# Side-chain replacements in an antibody Fv directed at a bacterial PTS EIIA domain

The target was a bacterial PTS EIIA type-2 domain-containing protein, of which the sequence used may represent a single domain. Its site combined a largely hydrophobic surface, formed mainly by a helix and a neighbouring strand, with a more polar stretch rich in serine and acidic residues.

Target sequence: MSFLARLRPELVHVAPPWRTFGATVTGLVDSLVSAGTLDAEVRDDAVRAVMTREDESSTALLDIGVGVPHARLAGLRQAVVALAVSRAGLYEPVPTVPVATVALVLSPPSATADHLRILTDIATLLRSPELRAALLAAPDADAALAALGTHARAIPSR

Starting Fv: VH: EVQLVESGGGLVQPGGSLRLSCAASGFLLILHAVHWVRQAPGKGLEWVASIRPFLIKTSYADSVKGRFTISADTSKNTAYLQMNSLRAEDTAVYYCARLSVKRRGQQAYFRLGYWGQGTLVTVSS VL: DIQMTQSPSSLSASVGDRVTITCRASQSIGDYLAWYQQKPGSAPSLLIYSAKKLHSGVPSRFSGSRSGTDFTLTISSLQPEDFATYYCQQLNPYYPLTFGQGTKVEIK

Folding the sequences together gives this model.
């Protein structure tokens, strides 16, 4: 899976201190910079692009508590992803309805096929209520990645 | 720029089948609900079917349940309406439209701001 | 399903007139109502969403209001380009979408 192949422990955040959409996006983008997968020079453009895209139409899936903030970013050489999970919720797009799982995707403007493939992989994984529960129960990033890997191997090939 | 382009309409006999396509550009189909809405000649708008591709959730109007199937191929950024057992009353222009959700503070606003040009389906003996 | 009863079915008006079109929902839909304009040979065009919110690029002579399950589209001063058919639509995410039957606004 393209999504899972792009994750590393430093790009997976379990119970981070983020409580707003802006804080969550900023934290995930900063983790991409710290991991060396995103150039520090484009950090502000990345956050701004995601905020602008979300304002056009929200990516929050309220019935499953999942958000997929994403954007196309000039100067990016390959698609990059980051993940956050928190039982406490990461943000509330509607009062009392938390988003507890967030997958951030940044892609080059020309990488439409990769962008769609990554989002399809995210959807295939996060449709599973069992996986979402396992992610929220994970004590750390390694446990979250293990849950993702185990669940991905159980999905029939397309 | 967000665009939706319908295709696949045509003339078909009663009991026949057609498959309509809704090609999306300027947005990712997987993250948006897409609706088919039809308009019989000289008549009003009638909702037909909806899909939320991320969850593979579908819904249908009673008039088409069991005959029509909505689907999406997210790798092609395209939604489909498979129409089987067509009847004369299915004659219409078929539009696809994208649902958008805007959030302002603690409120969500729903709108169908983007429509395709429509494709004509004629069911005639 | 939620029925949307739209009135009148048609009306005749002159340029400059104030035009009012009403739509009643068969049960509560909150503010989840949209208004569309459709000209012959074209797809519907969004005017108003969330009962009262003007869609981008729509002239300020269009406005929407709600009282309970009754919704109103108002054109404060009718222009030549406003002769069209208008539809209301409930857009509550928990129900199948439904449209009013339409109101044709014709030149007097």
């Amino acid at each position: 899976m393209s999504f899972l192949a792009r994750l590393r422990p430093e790009l997976v955040h379990v119970a981070p201190p983020w409580r707003t959409f802006g804080a969550t996006v900023t934290g995930l983008v900063d983790s991409l910079v710290s991991a060396g997968t995103l150039d520090a020079e484009v950090r502000d453009d990345a956050v701004r692009a995601v905020m602008t895209r979300e304002d056009e139409s929200s990516t929050a899936l309220l019935d499953i508590g999942v958000g997929v903030p994403h954007a196309r970013l000039a100067g990016l050489r390959q698609a990059v992803v980051a993940l956050a999970v928190s039982r406490a919720g990461l943000y509330e797009p509607v009062p009392t309805v938390p988003v507890a799982t967030v997958a951030l995707v940044l892609s080059p403007p020309s990488a439409t096929a990769d962008h769609l493939r990554i989002l399809t992989d995210i959807a295939t994984l996060l449709r599973s209520p069992e996986l979402r529960a396992a992610l929220l129960a994970a004590p750390d990033a390694d446990a979250a990645l293990a849950a993702l890997g185990t669940h991905a191997r159980a999905i029939p090939s397309r | 720029e967000v665009q939706l382009v319908e295709s696949g309409g045509g003339l078909v006999q009663p009991g026949g089948s057609l498959r309509l396509s809704c090609a999306a550009s300027g947005f990712l189909l997987i993250l948006h609900a897409v609706h088919w809405v039809r308009q019989a000649p000289g008549k009003g708008l009638e909702w037909v079917a909806s899909i939320r591709p991320f969850l593979i959730k579908t819904s249908y109007a009673d008039s088409v349940k069991g005959r029509f199937t909505i689907s999406a191929d997210t790798s092609k950024n395209t939604a489909y309406l498979q129409m089987n057992s067509l009847r004369a009353e299915d004659t219409a222009v078929y539009y696809c439209a994208r649902l958008s959700v805007k959030r302002r503070g603690q409120q969500a606003y729903f709108r169908l701001g983007y429509w395709g040009q429509g494709t004509l389906v004629t069911v005639s003996s | 399903d939620i029925q949307m009863t739209q009135s009148p079915s048609s009306l005749s008006a002159s340029v400059g007139d104030r035009v009012t079109i009403t739509c009643r929902a068969s049960q509560s839909i909150g503010d989840y109502l949209a208004w569309y304009q459709q000209k012959p040979g074209s797809a519907p065009s969004l005017l108003i969403y969330s009962a009262k919110k003007l869609h981008s690029g729509v002239p300020s002579r269009f406005s929407g209001s709600r009282s309970g399950t009754d919704f109103t589209l108002t054109i404060s001063s009718l222009q030549p380009e406003d002769f069209a058919t208008y539809y209301c639509q409930q857009l509550n995410p928990y129900y199948p979408l439904t449209f009013g039957q339409g109101t044709k606004v014709e030149i007097k």

Residues were numbered sequentially along each chain, and binder residues are identified by chain name. Initially, heavy Leu28, Ile30 and Leu31 in CDR-H1 gathered around target Leu119. CDR-H2 lay between target Asp63 and Arg127, while CDR-H3 followed target Glu56 to Ser58 and reached Pro93 and Pro95. All structures and changes in binding were computed, and none was checked by experiment.

## 1. Heavy L55W + I56D

The L55W + I56D variant was predicted to bind far worse than the starting design and was dropped. In CDR-H2, heavy Leu55 had rested against target Ile64, and heavy Ile56 against target Arg127. The variant could not be placed reliably, so its contacts were unknown. Either the bulky indole or the new charge might have been responsible.

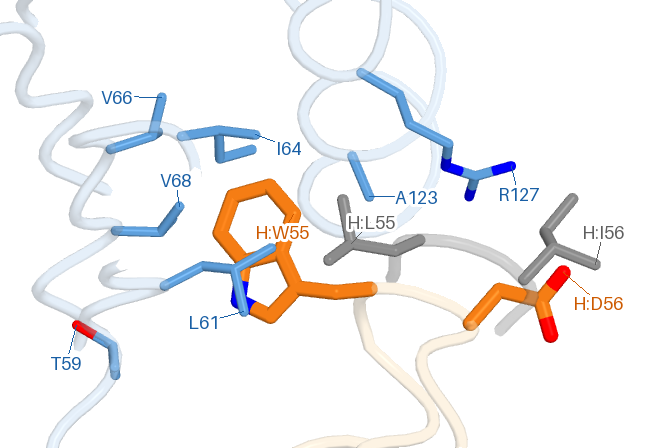
Heavy L55W + I56D near target Ile64 and Arg127, with old side chains in gray, new ones in orange and target residues in blue. Here and below, any dashes link polar atoms that lie close in one sampled model; a bond that most other predictions lack is treated as absent in the text.

## 2. Heavy L55R

With L55R, the binder was expected to engage the target much less readily, and the replacement was rejected. Again, no dependable pose emerged. Because heavy Leu55 had lain against target Ile64, a long, charged side chain probably suited this nonpolar spot poorly.

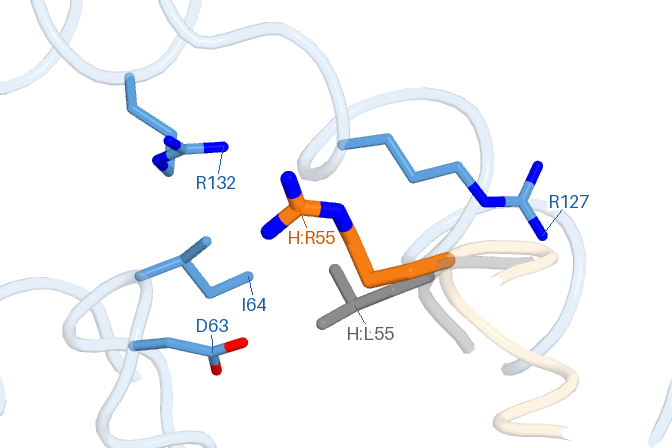
Heavy L55R, laid onto the earlier design's pose, with target Asp63, Ile64 and Arg127.

## 3. Heavy R52Q + F54Y

For R52Q + F54Y, predicted affinity fell, and the starting sequence remained the working design. Heavy Arg52 had formed a salt bridge with target Asp63, which glutamine scarcely reached. Heavy Phe54 had nestled among target Leu61, Ile64, Val68, Ile122 and Ala123, with a backbone hydrogen bond to Arg127; tyrosine retained only Leu61. Both the lost charge pair and a hydroxyl in a hydrophobic pocket were plausible costs, which this step could not separate.

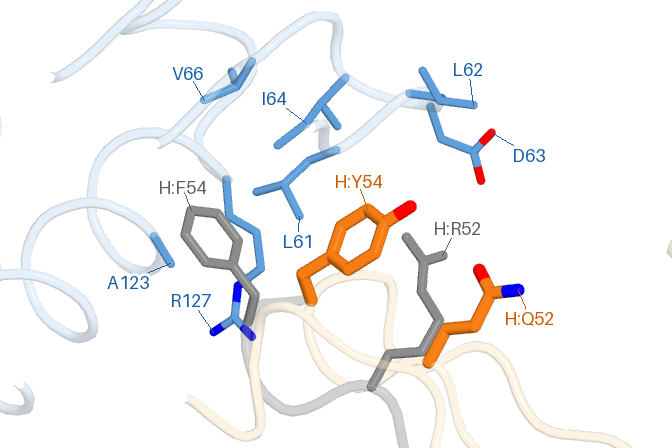
Heavy R52Q + F54Y with target Leu61, Asp63, Ile64 and Arg127.

## 4. Heavy L28F + S100N

The L28F + S100N variant was modelled as binding far better and became the working design. In CDR-H1, heavy Phe28 kept the leucine's contacts with target His115, Leu116 and Leu119 and extended to His70 and Arg72. In CDR-H3, heavy Asn100 only grazed target Glu56 and Ser57, as serine had, while heavy Arg111 lost its hydrogen bond to the target Glu56 backbone. The ring's wider reach was the most visible change, but neither replacement had been tested alone.

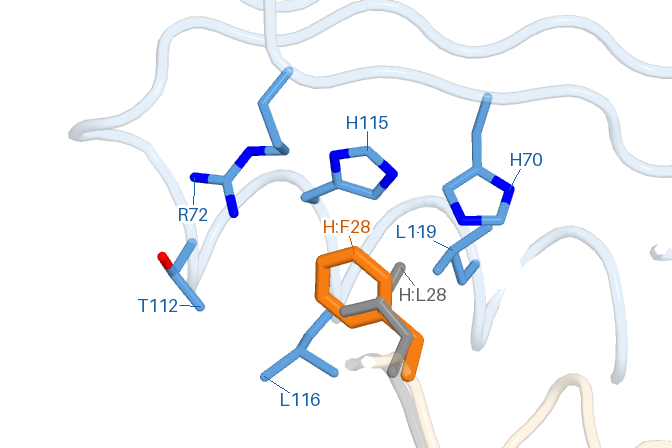
Heavy L28F with target His70, Arg72, His115, Leu116 and Leu119.

## 5. Heavy F28S

With F28S, the binder was predicted to bind about as before, and heavy Phe28 was retained. Serine gave up target His70 and Arg72 and only skimmed His115, Leu116 and Leu119. The contacts did not explain why so large a loss was tolerated. The result cast doubt on the ring as the source of the preceding gain and pointed indirectly to heavy Asn100.

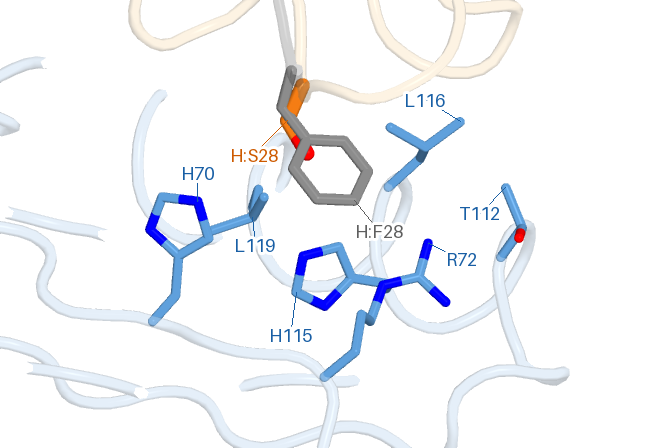
Heavy F28S with target His70, Arg72, His115, Leu116 and Leu119.

## 6. Heavy A108E

For A108E, computed affinity rose, and the replacement was carried forward. Heavy Ala108 in CDR-H3 had hardly reached target Val94, whereas the longer glutamate lay against it. Heavy Arg103 also gained a hydrogen bond to the backbone of target Ala60. The glutamate formed no salt bridge with the target, so the benefit may have come from its methylene groups and a better-seated loop.

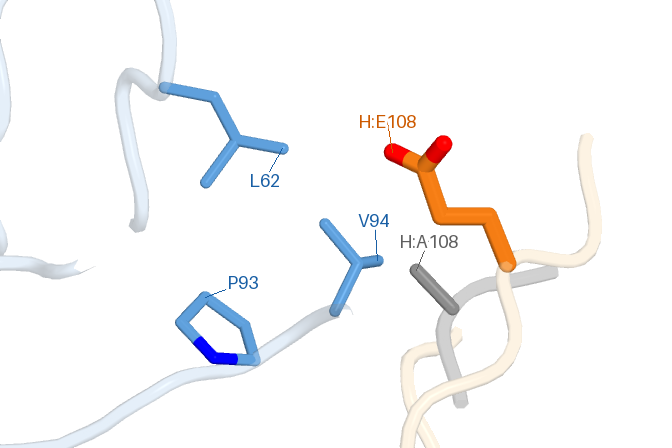
Heavy A108E with target Leu62, Pro93 and Val94.

## 7. Heavy Q106R

The Q106R variant brought neither gain nor loss in predicted binding and was set aside. In CDR-H3, heavy Arg106 preserved the glutamine's contact with target Pro95 and added a salt bridge to Glu92. Surface charge pairs often repay little more than the cost of displacing water, which may have applied here.

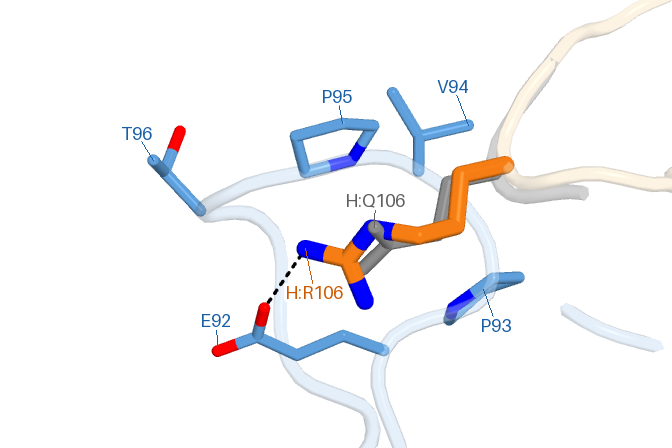
Heavy Q106R beside the target loop from Glu92 to Thr96.

## 8. Heavy K102T

Carrying K102T, the binder was expected to bind much as before, and the working design stood. Heavy Lys102 in CDR-H3 had leaned on target Asp55. Threonine made only marginal contact, and the salt bridge from heavy Arg104 to the same aspartate disappeared, suggesting that this acidic residue contributed little.

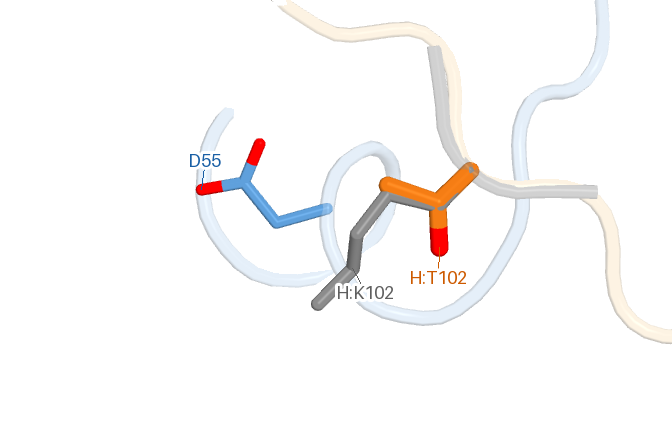
Heavy K102T with target Asp55.

## 9. Heavy V101I

For V101I, modelled affinity stayed level, and valine was kept. Heavy Val101 in CDR-H3 held target Ser57 and Ser58 through backbone hydrogen bonds. Isoleucine preserved these and added packing against target Ser58. An interaction made through the main chain apparently had little to gain from an extra carbon.

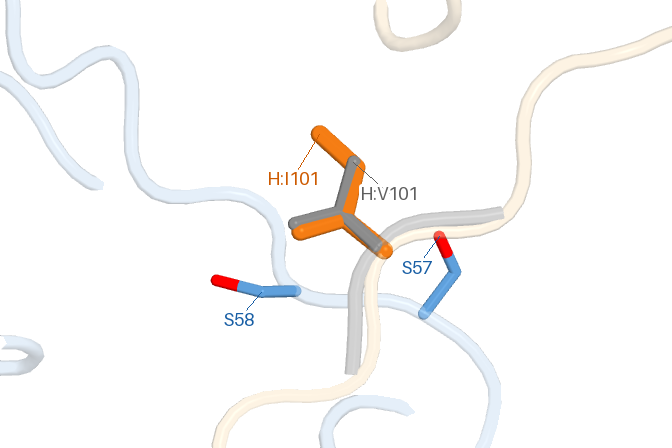
Heavy V101I with target Ser57 and Ser58.

## 10. Heavy V101N

The V101N variant was predicted to bind worse and was discarded. Heavy Asn101 kept the backbone bonds and added a hydrogen bond to target Ser57. Elsewhere, however, heavy Asn100 lost a hydrogen bond to target Glu56 that was present in the working design, and heavy Ile30 and Asn77 parted from target Thr120 and Leu116, respectively. The nonpolar, β-branched valine and isoleucine may have supported a loop shape that asparagine did not.

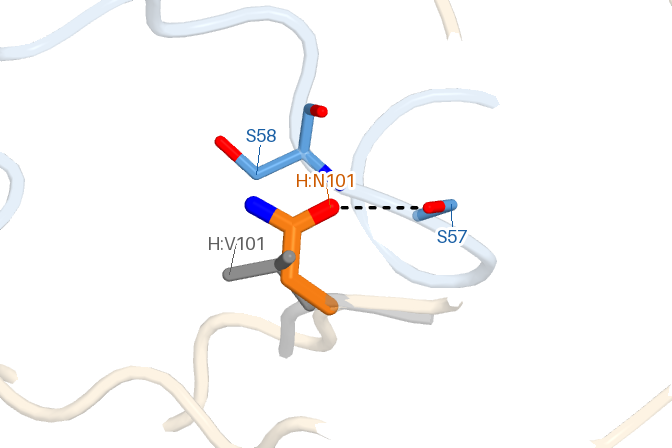
Heavy V101N with target Ser57 and Ser58.

## 11. Heavy H32Y

With H32Y, the binder was computed to engage the target about as readily as before, so histidine stayed. In the working design, heavy His32 of CDR-H1 only brushed target Arg53 and Ser57. Tyrosine lay against target Ser57 and hydrogen-bonded to Arg53 and Glu56, but heavy Tyr114 lost its own bond to that glutamate. The exchange of partners may have offset any benefit.

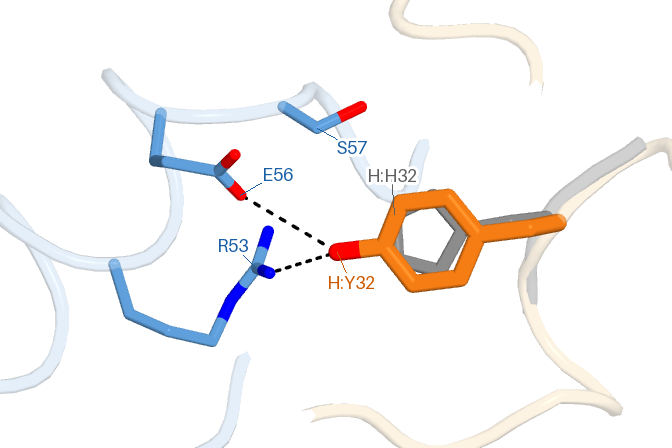
Heavy H32Y with target Arg53, Glu56 and Ser57.

## 12. Heavy R103I

For R103I, predicted affinity was essentially unchanged, and the replacement was not adopted. Heavy Arg103 had hydrogen-bonded to target Ser58 and the Ala60 backbone while touching Ser58, Leu62 and Pro93. Isoleucine kept only the packing with target Ser58 and Pro93. Heavy Glu108 took up the contact with target Leu62, perhaps compensating in part.

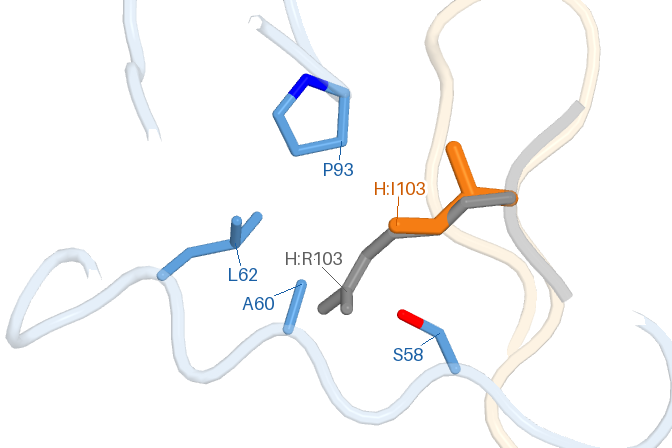
Heavy R103I with target Ser58, Ala60, Leu62 and Pro93.

## 13. Heavy F54M + L55I

The F54M + L55I variant was modelled as binding far worse and was dropped. Heavy Met54 still reached target Leu61, Ile122 and Ala123, but lacked the ring's contacts with Ile64, Val68 and Leu126. Heavy Ile55 stayed on target Ile64 while exchanging Arg127 for Asp63, and heavy Pro53 lost its backbone hydrogen bond to target Arg127. A slender, flexible methionine probably filled the pocket less well, although this step alone could not apportion the loss.

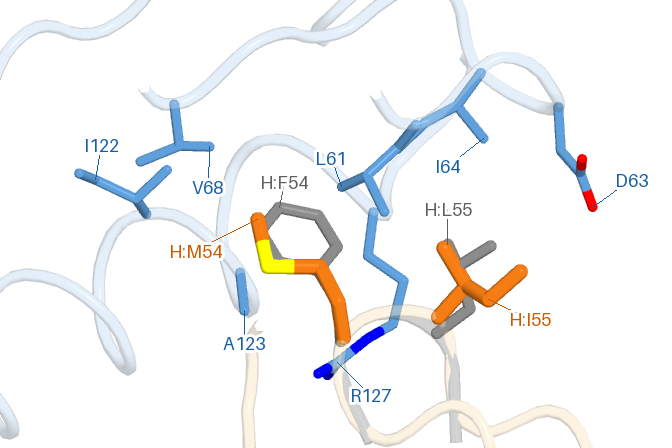
Heavy F54M + L55I with target Leu61, Ile64, Val68, Ile122 and Arg127.

## 14. Heavy K57R

With K57R, the binder was expected to bind as before, and lysine was retained. Either side chain at this CDR-H2 position formed a salt bridge with target Asp63, so an amine and a guanidinium group appeared to serve about equally.

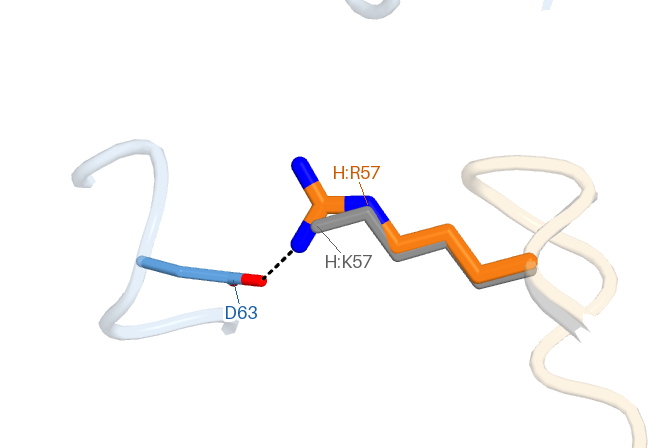
Heavy K57R with target Asp63.

## 15. Heavy F28Y

For F28Y, computed affinity held level, leaving the working design unchanged. Heavy Tyr28 covered much the same surface as phenylalanine and formed hydrogen bonds to target Arg72 and His115, while heavy Ile30 lost contact with target Thr120. Together with the serine variant, this suggested a permissive position.

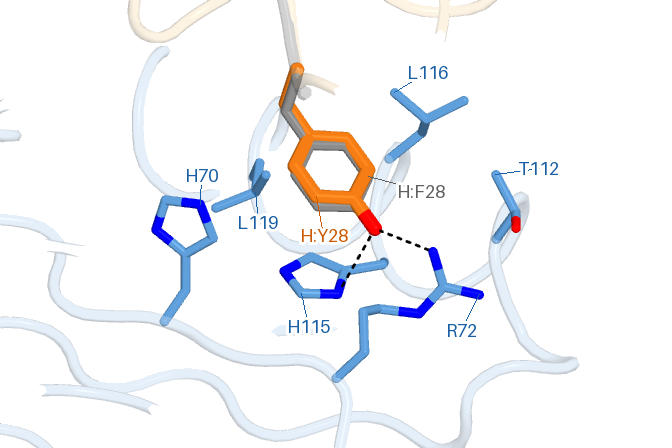
Heavy F28Y with target His70, Arg72, His115 and Leu119.

## 16. Heavy L55I + Q106R

The L55I + Q106R variant showed no clear predicted gain or loss and was not kept. Heavy Ile55 held target Ile64 but not Arg127, and heavy Arg106 touched target Pro95 without its earlier salt bridge. Heavy Phe54 gained target Val66, while heavy Lys57 lost its pairing with target Asp63. Since Q106R alone had been neutral, L55I seemed tolerated, implicating F54M in the loss at step 13.

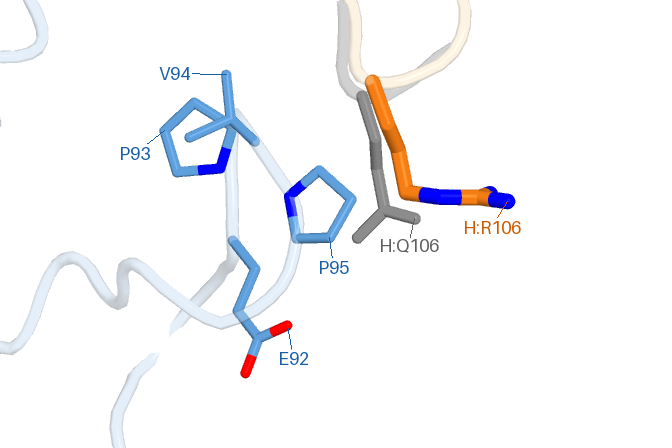
Heavy Q106R with target Glu92, Pro93, Val94 and Pro95.

## 17. Heavy L31E + F54M

For L31E + F54M, predicted affinity fell sharply, and the pair was rejected. Heavy Leu31 had contacted target Val68, His70 and Leu119; glutamate lost Val68 but formed a salt bridge to Arg53 and a hydrogen bond to His70. Within the pocket, heavy Met54 retained only target Leu61 and Ala123, and heavy Phe28 slipped away from target His70, Arg72 and Leu119. Burying a carboxylate may have added to the cost, but its effect could not be separated from that of methionine.

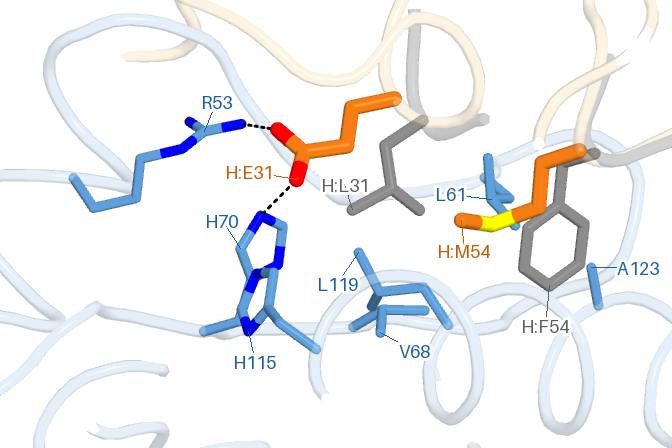
Heavy L31E + F54M with target Arg53, Leu61, Val68, His70 and Leu119.

## The final design and the preferences of the site

The best design was that of step 6, carrying heavy L28F + S100N + A108E. It was predicted to bind far better than the starting Fv, through a confidently modelled interface formed by the heavy chain rather than the light.

Final Fv: VH: EVQLVESGGGLVQPGGSLRLSCAASGFFLILHAVHWVRQAPGKGLEWVASIRPFLIKTSYADSVKGRFTISADTSKNTAYLQMNSLRAEDTAVYYCARLNVKRRGQQEYFRLGYWGQGTLVTVSS VL: DIQMTQSPSSLSASVGDRVTITCRASQSIGDYLAWYQQKPGSAPSLLIYSAKKLHSGVPSRFSGSRSGTDFTLTISSLQPEDFATYYCQQLNPYYPLTFGQGTKVEIK

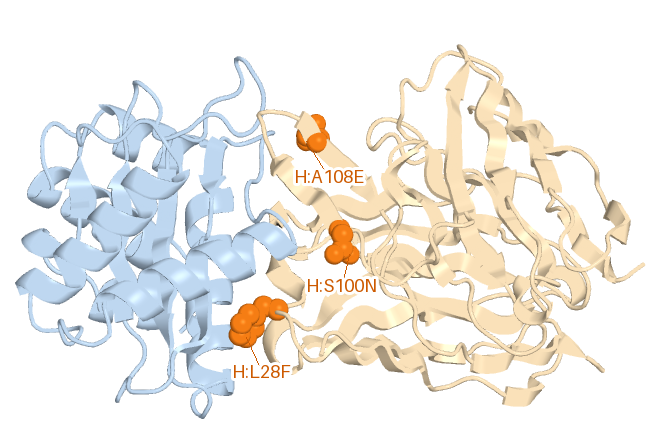
The final complex, with the target in pale blue, the binder in pale orange and side chains that differ from the start as orange spheres.

The predictions most consistently favoured a hydrophobic CDR-H2 tip: phenylalanine at heavy 54, in the pocket lined by target Leu61, Ile64, Val68, Ile122, Ala123 and Leu126, and leucine or isoleucine at heavy 55. Heavy Ile30 and Leu31 extended the nonpolar contact to target Leu119, and heavy Arg52 and Arg98 paired with target Asp63 and Glu56, respectively, although none of these was varied alone.

In CDR-H3, the predictions favoured valine or isoleucine at heavy 101, its backbone bonded to target Ser57 and Ser58, and glutamate at heavy 108 against target Val94. Asparagine at heavy 100 was favoured jointly with heavy Phe28, though the latter position also accepted serine or tyrosine.

They disfavoured arginine at heavy 55, the heavy L55W + I56D pair, asparagine at heavy 101 and every combination that removed heavy Phe54. New hydrogen bonds or salt bridges from heavy 28, 32 and 106 left predicted affinity level, so preserving the hydrophobic core and the CDR-H3 backbone contacts appeared more valuable than adding polar contacts around them.